# Designing a minibinder against a Spirochaetia four helix bundle protein

A phenylalanine sits on the surface of a four helix bundle protein from a Spirochaetia bacterium, with a largely nonpolar patch to one side and a cluster of charged residues to the other. An 85-residue minibinder facing this site was edited a few positions at a time, each variant being built on the best design so far. The structures, and whether binding rose or fell, were computed and never checked by experiment.

Target sequence: MSVPEGKRTESKLEVQTKAKELALYTVTVCGNEKVFPKRDRWVITNRIVSTALTIMEEVDTANDIYVSTKGDFELRRNSQTIALASTAKLLGLIELAYLKYGIEENRMLFWTQLIFDTRELIKKWRQKDKERYCSIE

Starting binder: RRRREDDDDEDEDDDDGFKSIKRFIELFKKVMSSDDDDDDDAADRRFKRRLVRFFERMLERVAEKVSDKERREVKEAAEKFMERR

The two are predicted to dock like this:
Amino acid sequence: MSVPEGKRTESKLEVQTKAKELALYTVTVCGNEKVFPKRDRWVITNRIVSTALTIMEEVDTANDIYVSTKGDFELRRNSQTIALASTAKLLGLIELAYLKYGIEENRMLFWTQLIFDTRELIKKWRQKDKERYCSIE
Amino acid sequence: RRRREDDDDEDEDDDDGFKSIKRFIELFKKVMSSDDDDDDDAADRRFKRRLVRFFERMLERVAEKVSDKERREVKEAAEKFMERR
Repeated sequence: MSVPEGKRTESKLEVQTKAKELALYTVTVCGNEKVFPKRDRWVITNRIVSTALTIMEEVDTANDIYVSTKGDFELRRNSQTIALASTAKLLGLIELAYLKYGIEENRMLFWTQLIFDTRELIKKWRQKDKERYCSIE
Repeated sequence: RRRREDDDDEDEDDDDGFKSIKRFIELFKKVMSSDDDDDDDAADRRFKRRLVRFFERMLERVAEKVSDKERREVKEAAEKFMERR
């Protein structure tokens, strides 16, 4: 009785919101020439931005898959897993950027916070879906 | 438009020292307290270890702004986290 229907909606909105925040911050930082020199964009920044966009896109894809069958569940879960793996990839890429460009620590801390928070929300969402659809055929 | 939290003062250029350490410690504690992923503990543990190592690297680059005691305490906590996992 105390499980309001809006709780799941708020949780889904939270993961989408956080993934979008991460993507926006990543695009903004990678477009800042004081942080990423224009000449180096082809080396690192395109990959960093692409990875952050993949996280947001796979979260949105998973959210748009309505689960009626086990196959639907597995497709949705596959997108959630790609998003999770992509957070690890993004962490590795920004670590490389930190080493190469000496990006200030406050910026790196905030960036890693966004990555970690996004990852935790995806983990919780995927686990909740597993519990919700454990009997689906 | 760049506002994250209303009380955020990251607008300061090259803010050194104590402010960075507080944010570092808060995030470190958050990582240390997070539950492992039920479906892939190994992958989640690898991610957290990488993040902890990244925190340690950042701490080394700001070491002159941090007491030796604070730096040692963070490193000891990170090492225990790594051993339990």

That phenylalanine, target F116, lay against the binder's helices 2 and 3. Helix 3 also covered target L91, Y98 and M108, while the acidic loop between the helices reached toward target R77, K123, R126 and K130. Below, every residue numbered 77 or higher is the target's, and the rest are the binder's.

Variant 1. R4M/K30M replaced an arginine in helix 1 that had no lasting target contact and a lysine in helix 2 that lay against F116 and formed a salt bridge with D117. Predicted binding was unchanged, so the starting design stayed. M30 kept the F116 contact without the bridge, a loss perhaps offset by a new hydrogen bond from binder S34 to E120.

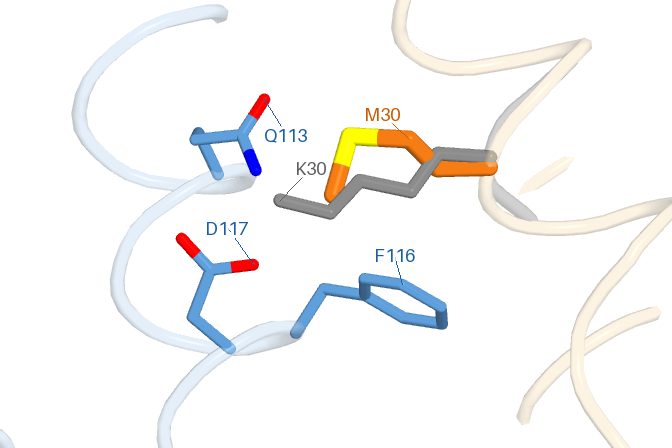
K30M beside target Q113, F116 and D117, with the old side chain gray, the new one orange and target residues blue. Each close-up shows one of several predicted models, with close polar atoms joined by dashes; the text goes by what most predictions agree on, which may be fewer bonds.

Variant 2. S20A/D39L removed a helix 2 serine that hydrogen-bonded to N106 and a loop aspartate that paired with R77 and K130. The pair was predicted to be neutral and was not kept. A20 bonded to N106 through its backbone, and L39 rested along R126, Q127 and K130, whose side-chain carbons may have offered a nonpolar substitute for the salt bridges.

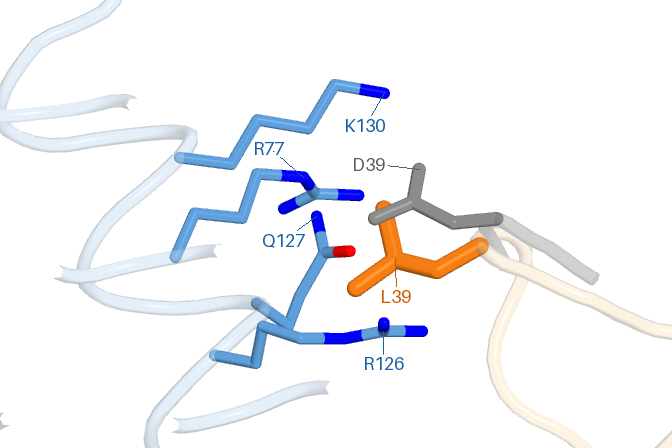
D39L with target R77, R126, Q127 and K130.

Variant 3. D15E/A43V/D44G changed a residue whose backbone bonded to N106, an alanine that grazed R119, and a helix 3 aspartate that formed salt bridges with R119 and K123. It came out behind in the prediction. E15 and V43 behaved like their predecessors, but G44 lost the bridges, and binder L51 lost touch with F116. The missing charge and glycine's weak helix preference are both plausible causes.

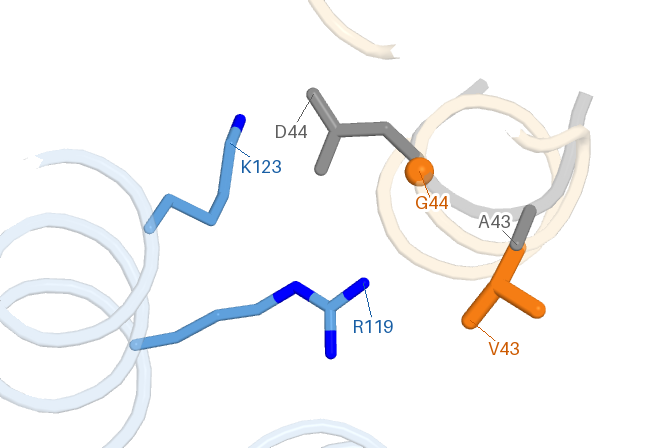
D44G and A43V near target R119 and K123.

Variant 4. S20T/F54L altered the serine bonded to N106 and a helix 3 phenylalanine that touched L91, I94, E95, Y98, M108 and T112. Predicted affinity was higher, and this became the best design so far. T20 only brushed E105 and N106, while L54 touched just E95 and Y98. These sparser contacts do not explain the gain, and neither edit can be credited alone.

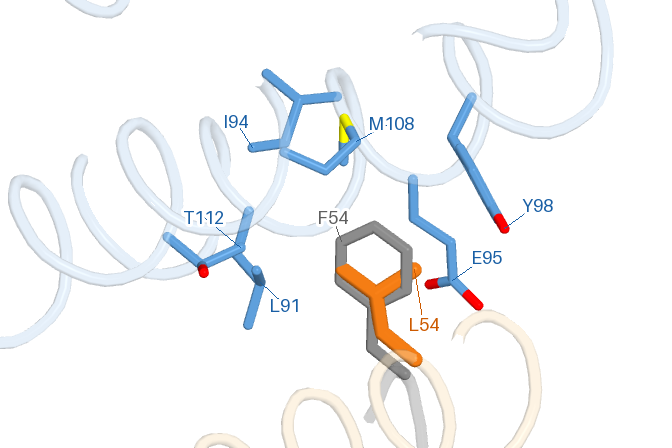
F54L among target L91, I94, E95, Y98, M108 and T112.

Variant 5. D37E/R57I lengthened a loop aspartate resting on K123 and replaced a helix 3 arginine that paired with E95 and touched L99. The combination was predicted to be deleterious. E37 had no stable partner, and I57 lay against Y98 and L99 without a salt bridge. Either the loosened loop or the lost charge could have been responsible.

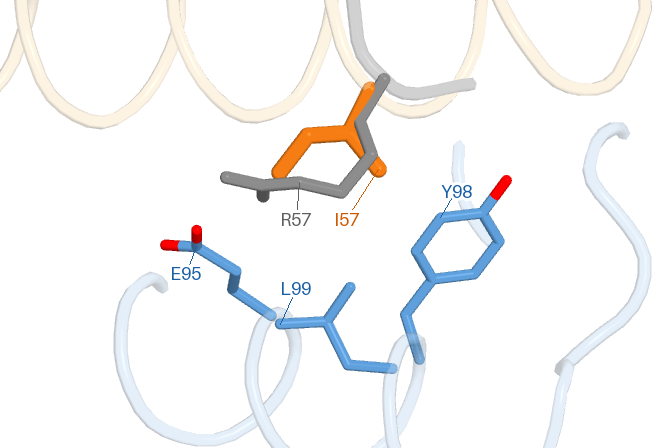
R57I next to target E95, Y98 and L99.

Variant 6. In D37F/D39T/V62L, the outgoing residues were the aspartate on K123, the aspartate bridging to R77 and K130, and a valine beside E105. The prediction put this level with the best design so far, which was retained. L62 still met E105, while neither new loop residue held on to the target. Those loop contacts seemed dispensable here, although a new contact between binder L27 and T112 may have compensated.

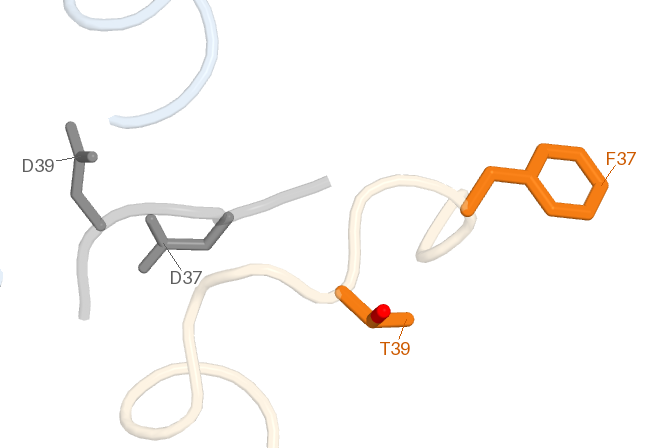
D39T and D37F, with the old binder overlaid on the new pose and no target residue near enough to draw.

Variant 7. F47K/R57V replaced a helix 3 phenylalanine nestled among A88, L91, I115 and R119, along with the arginine that contacted E95 and L99. Predicted binding was greatly reduced. The binder could not be placed reliably, so there were no new contacts to read. A likely problem was putting lysine's positive charge into a mostly nonpolar patch beside R119, though R57V may have contributed.

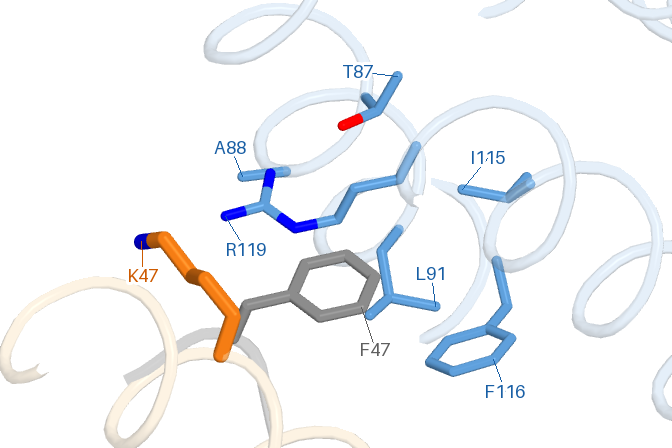
F47K with target T87, A88, L91, I115, F116 and R119.

Variant 8. V31E/F47Y put an acid in place of a helix 2 valine touching F116 and added a hydroxyl to the ring that met A88, L91, I115 and R119. It came out far behind in the prediction. E31 made no lasting contact, Y47 no longer reached I115, and helix 2 lost contacts with Q113 and D117. Both edits brought polar groups to nonpolar surfaces, where shedding water probably cost more than it returned.

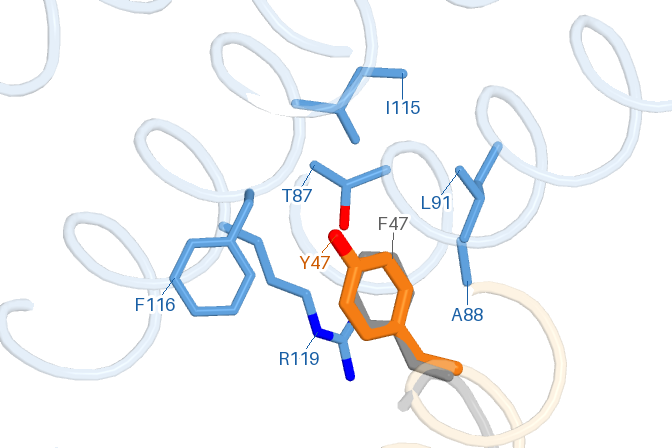
F47Y near target A88, L91, I115, F116 and R119.

Variant 9. D44P/R61K exchanged the aspartate bridging to R119 and K123, and a helix 3 arginine that touched Y98 and paired with E105. Predicted affinity was lower. P44 and K61 only skimmed the target, while binder D40 picked up salt bridges to R77 and K130. As in variant 3, losing the acid at position 44 may have mattered, though it was not tested alone.

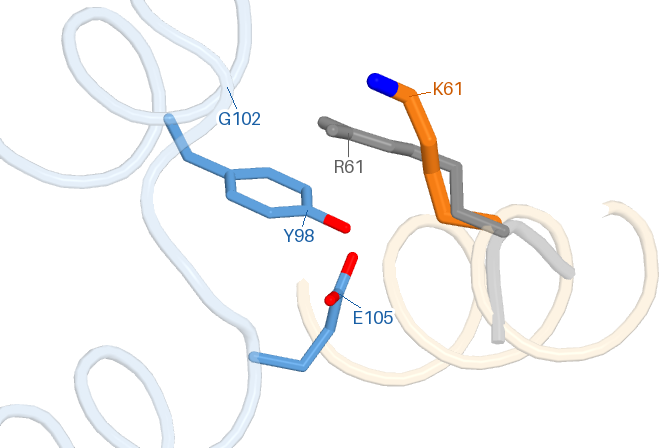
R61K alongside target Y98, G102 and E105.

Variant 10. R23G/K30R/M58L changed a helix 2 arginine that bonded to N106 and touched L109, the lysine on F116 and D117, and a helix 3 methionine against Y98, E105 and M108. Predicted binding was improved, and all three edits joined the best design so far. R30 and L58 kept their predecessors' partners, G23 hardly reached L109, and binder L27 gained contacts with T112 and F116. Helix 2 may have settled more snugly, but the individual effects cannot be separated.

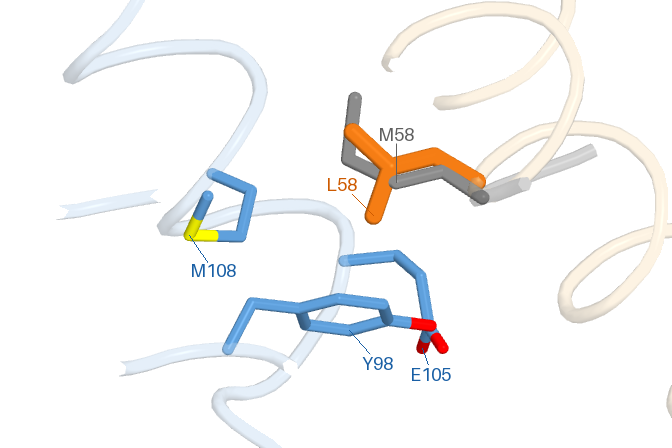
M58L against target Y98, E105 and M108.

Variant 11. R57K/R61K swapped two arginines for lysines, the first now lying on Y98 and L99 and the second on E105. The edits were predicted to be neutral and were not carried forward. K57 traded its contacts for a salt bridge with E95, and K61 stayed by E105. Either long, positive side chain appeared to suit this acidic stretch.

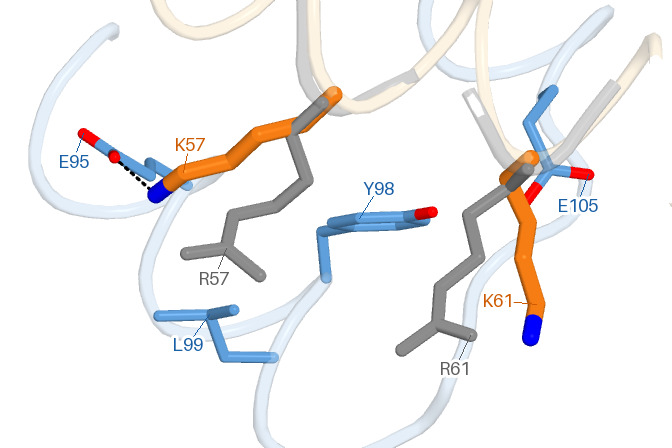
R57K and R61K with target E95, Y98, L99 and E105.

Variant 12. D35L/R50S/R61K replaced a loop aspartate whose backbone bonded to K123, a helix 3 arginine that touched L91 and paired with E95, and the arginine by E105. In the prediction it scored below the best design so far. K61 kept its contact, but S50 scarcely reached L91, L35 came away from the target, and binder S34 and D37 lost contacts too. The shortened side chain at 50 and the disturbed loop were the likelier causes.

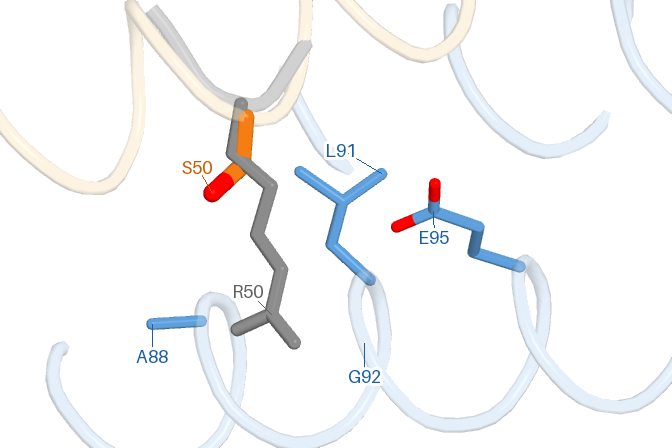
R50S beside target A88, L91, G92 and E95.

Variant 13. F24N/D37W/D39Y removed a helix 2 ring from L109 and put aromatics in place of loop aspartates that paired with R126, R77 and K130. Predicted affinity was much lower. The binder shifted, with N24 touching L109 and bonding to N106, W37 lying on F116, and Y39 finding no steady partner. Less nonpolar cover for L109, the lost salt bridges, or tryptophan competing for F116 could each have played a part.

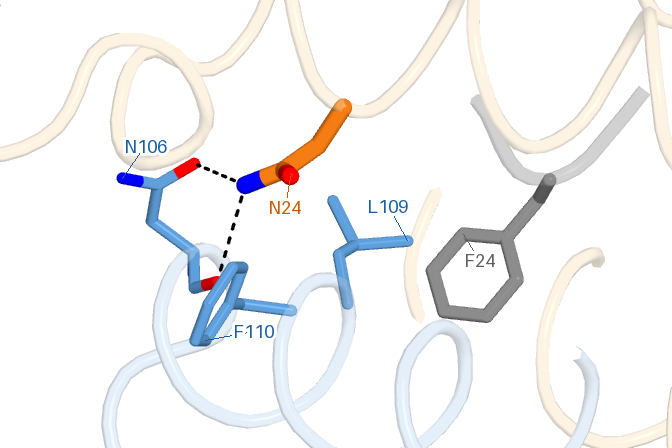
F24N near target N106, L109 and F110, with the old binder overlaid on the new pose.

Variant 14. R2K/D37E/L54F changed a helix 1 arginine with no lasting contact, the aspartate on K123 and R126, and the leucine beside E95. The set was predicted to be strongly deleterious. F54 reached E95, Y98 and M108, but E37 disengaged and binder S34 lost F116 and E120. The result fits both a preference for leucine at 54, hinted at by variant 4, and a cost of glutamate at 37, hinted at by variant 5.

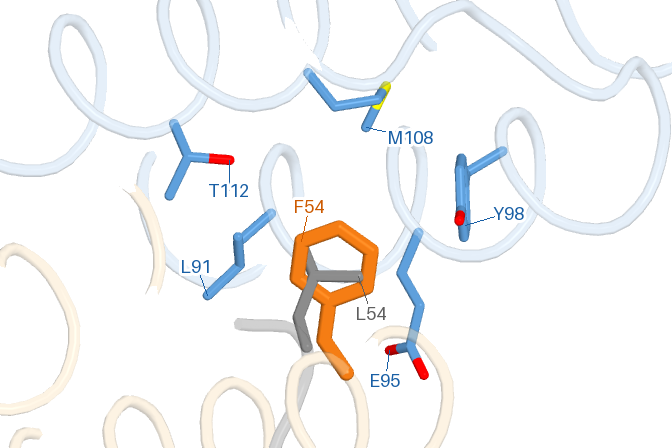
L54F among target L91, E95, Y98, M108 and T112.

Variant 15. L27F/L54M replaced one leucine that touched T112, Q113 and F116 and another that touched E95. Predicted binding was reduced. F27 additionally reached L109, and M54 added L91, I94 and M108, yet binder R30 and S34 both lost F116. The larger side chains may have propped their neighbours away from the target.

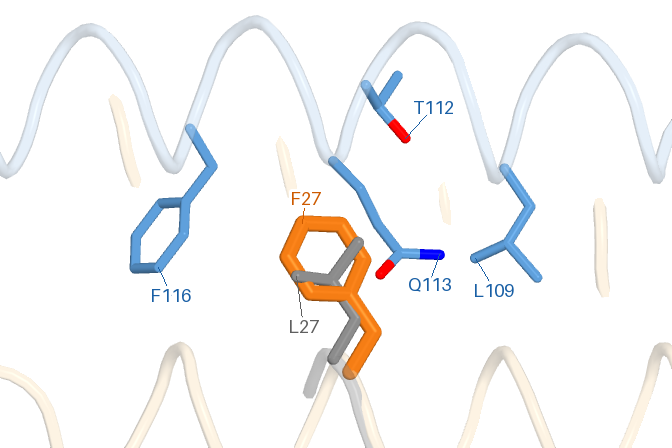
L27F facing target L109, T112, Q113 and F116.

Variant 16. R50A/L58R trimmed the arginine on L91 and E95 and introduced a charge where leucine met Y98, E105 and M108. It scored far below the best design so far in the prediction. A50 kept L91 but lost the salt bridge, while R58 paired with E105 and gave up Y98 and M108. The new charge pair was apparently a poor exchange for what the two positions had provided.

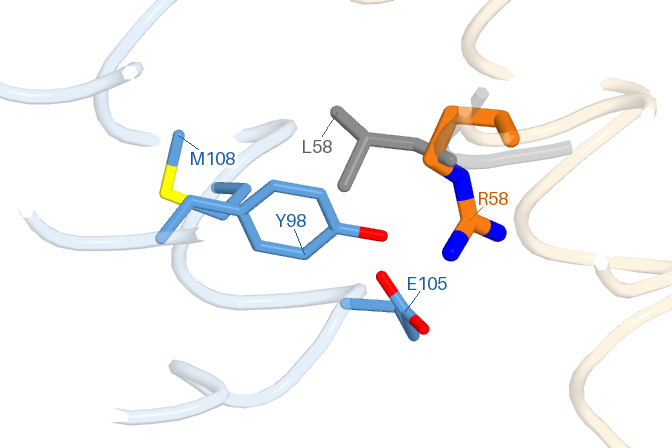
L58R with target Y98, E105 and M108.

Variant 17. D37Q/D38E/R61Y altered the aspartate on K123 and R126, a neighbour that grazed Q127, and the arginine against E105. Predicted binding was sharply reduced. Q37 only brushed Q127, E38 had no stable contact, and Y61 lay on Y98 instead of E105. Poorer charge matching at both ends of the site may have contributed, but the contacts do not readily explain so large a drop.

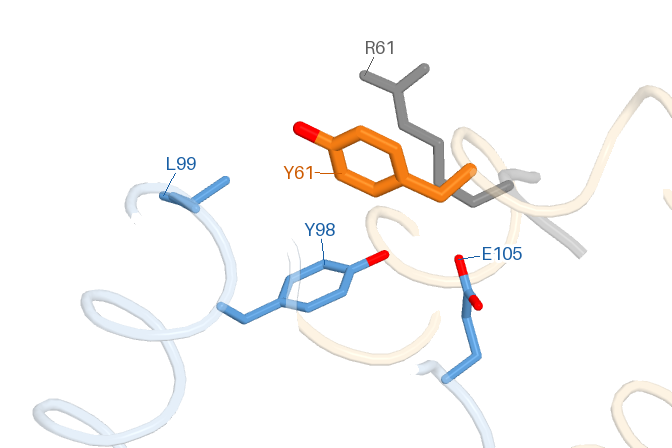
R61Y next to target Y98, L99 and E105.

Variant 18. F24W/S34N/R50Y replaced the phenylalanine on L109, a loop serine that touched F116 and bonded to E120 and K123, and the arginine on L91 and E95. The prediction left it far behind. W24 added T112, and Y50 lay across A88, L91 and G92 with no salt bridge. N34 kept only E120, and binder D35 and D37 lost their hold as well, suggesting that extra aromatic contact could not repay the lost polar interactions.

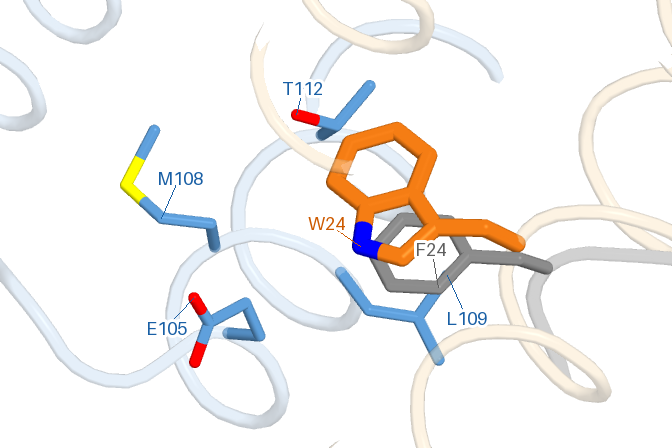
F24W beside target E105, M108, L109 and T112.

The best design overall was variant 10, carrying S20T/R23G/K30R/F54L/M58L relative to the start. Its predicted binding was improved over the starting design, and its interface was modelled with confidence.

Final binder: RRRREDDDDEDEDDDDGFKTIKGFIELFKRVMSSDDDDDDDAADRRFKRRLVRLFERLLERVAEKVSDKERREVKEAAEKFMERR

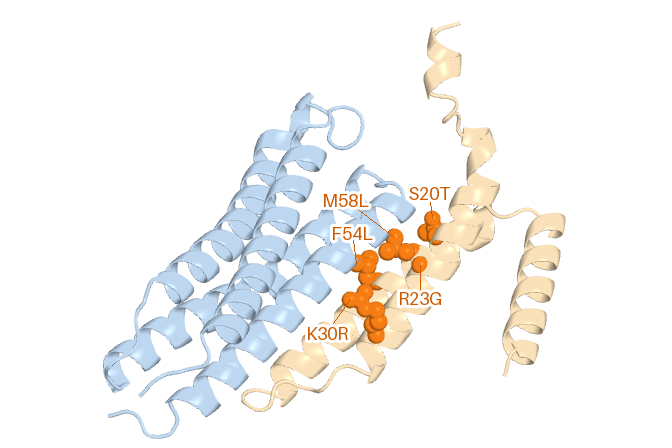
The final complex, with the target pale blue, the binder pale orange and side chains that differ from the start shown as orange spheres.

Against this target, the predictions favor a nonpolar core of well-fitted side chains. On helix 2, binder F24 covered L109, while L27, R30 and V31 gathered around F116. On helix 3, F47 sat between A88, L91 and I115, L51 reached from L91 to F116, and L58 met Y98 and M108. Leucine was the preferred residue at 27, 54 and 58, though always judged alongside other edits.

Around that core, the predictions favor matching charges and hydrogen bonds: an acid at binder position 44 for R119 and K123, arginine at 50 for E95, arginine or lysine at 57 and 61, and serine at 34 for E120 and K123. The salt bridges from positions 30 and 39 appeared replaceable. Aspartate is the safer choice at 37, although one variant lost it at no predicted cost.

The predictions argue against polar or charged residues at binder positions 24, 31, 47 and 58, glycine or proline at 44, and added bulk at 27 and 54. A side chain that touched more of the target often came with lost contacts elsewhere, so each edit is best judged by its effect on the whole interface.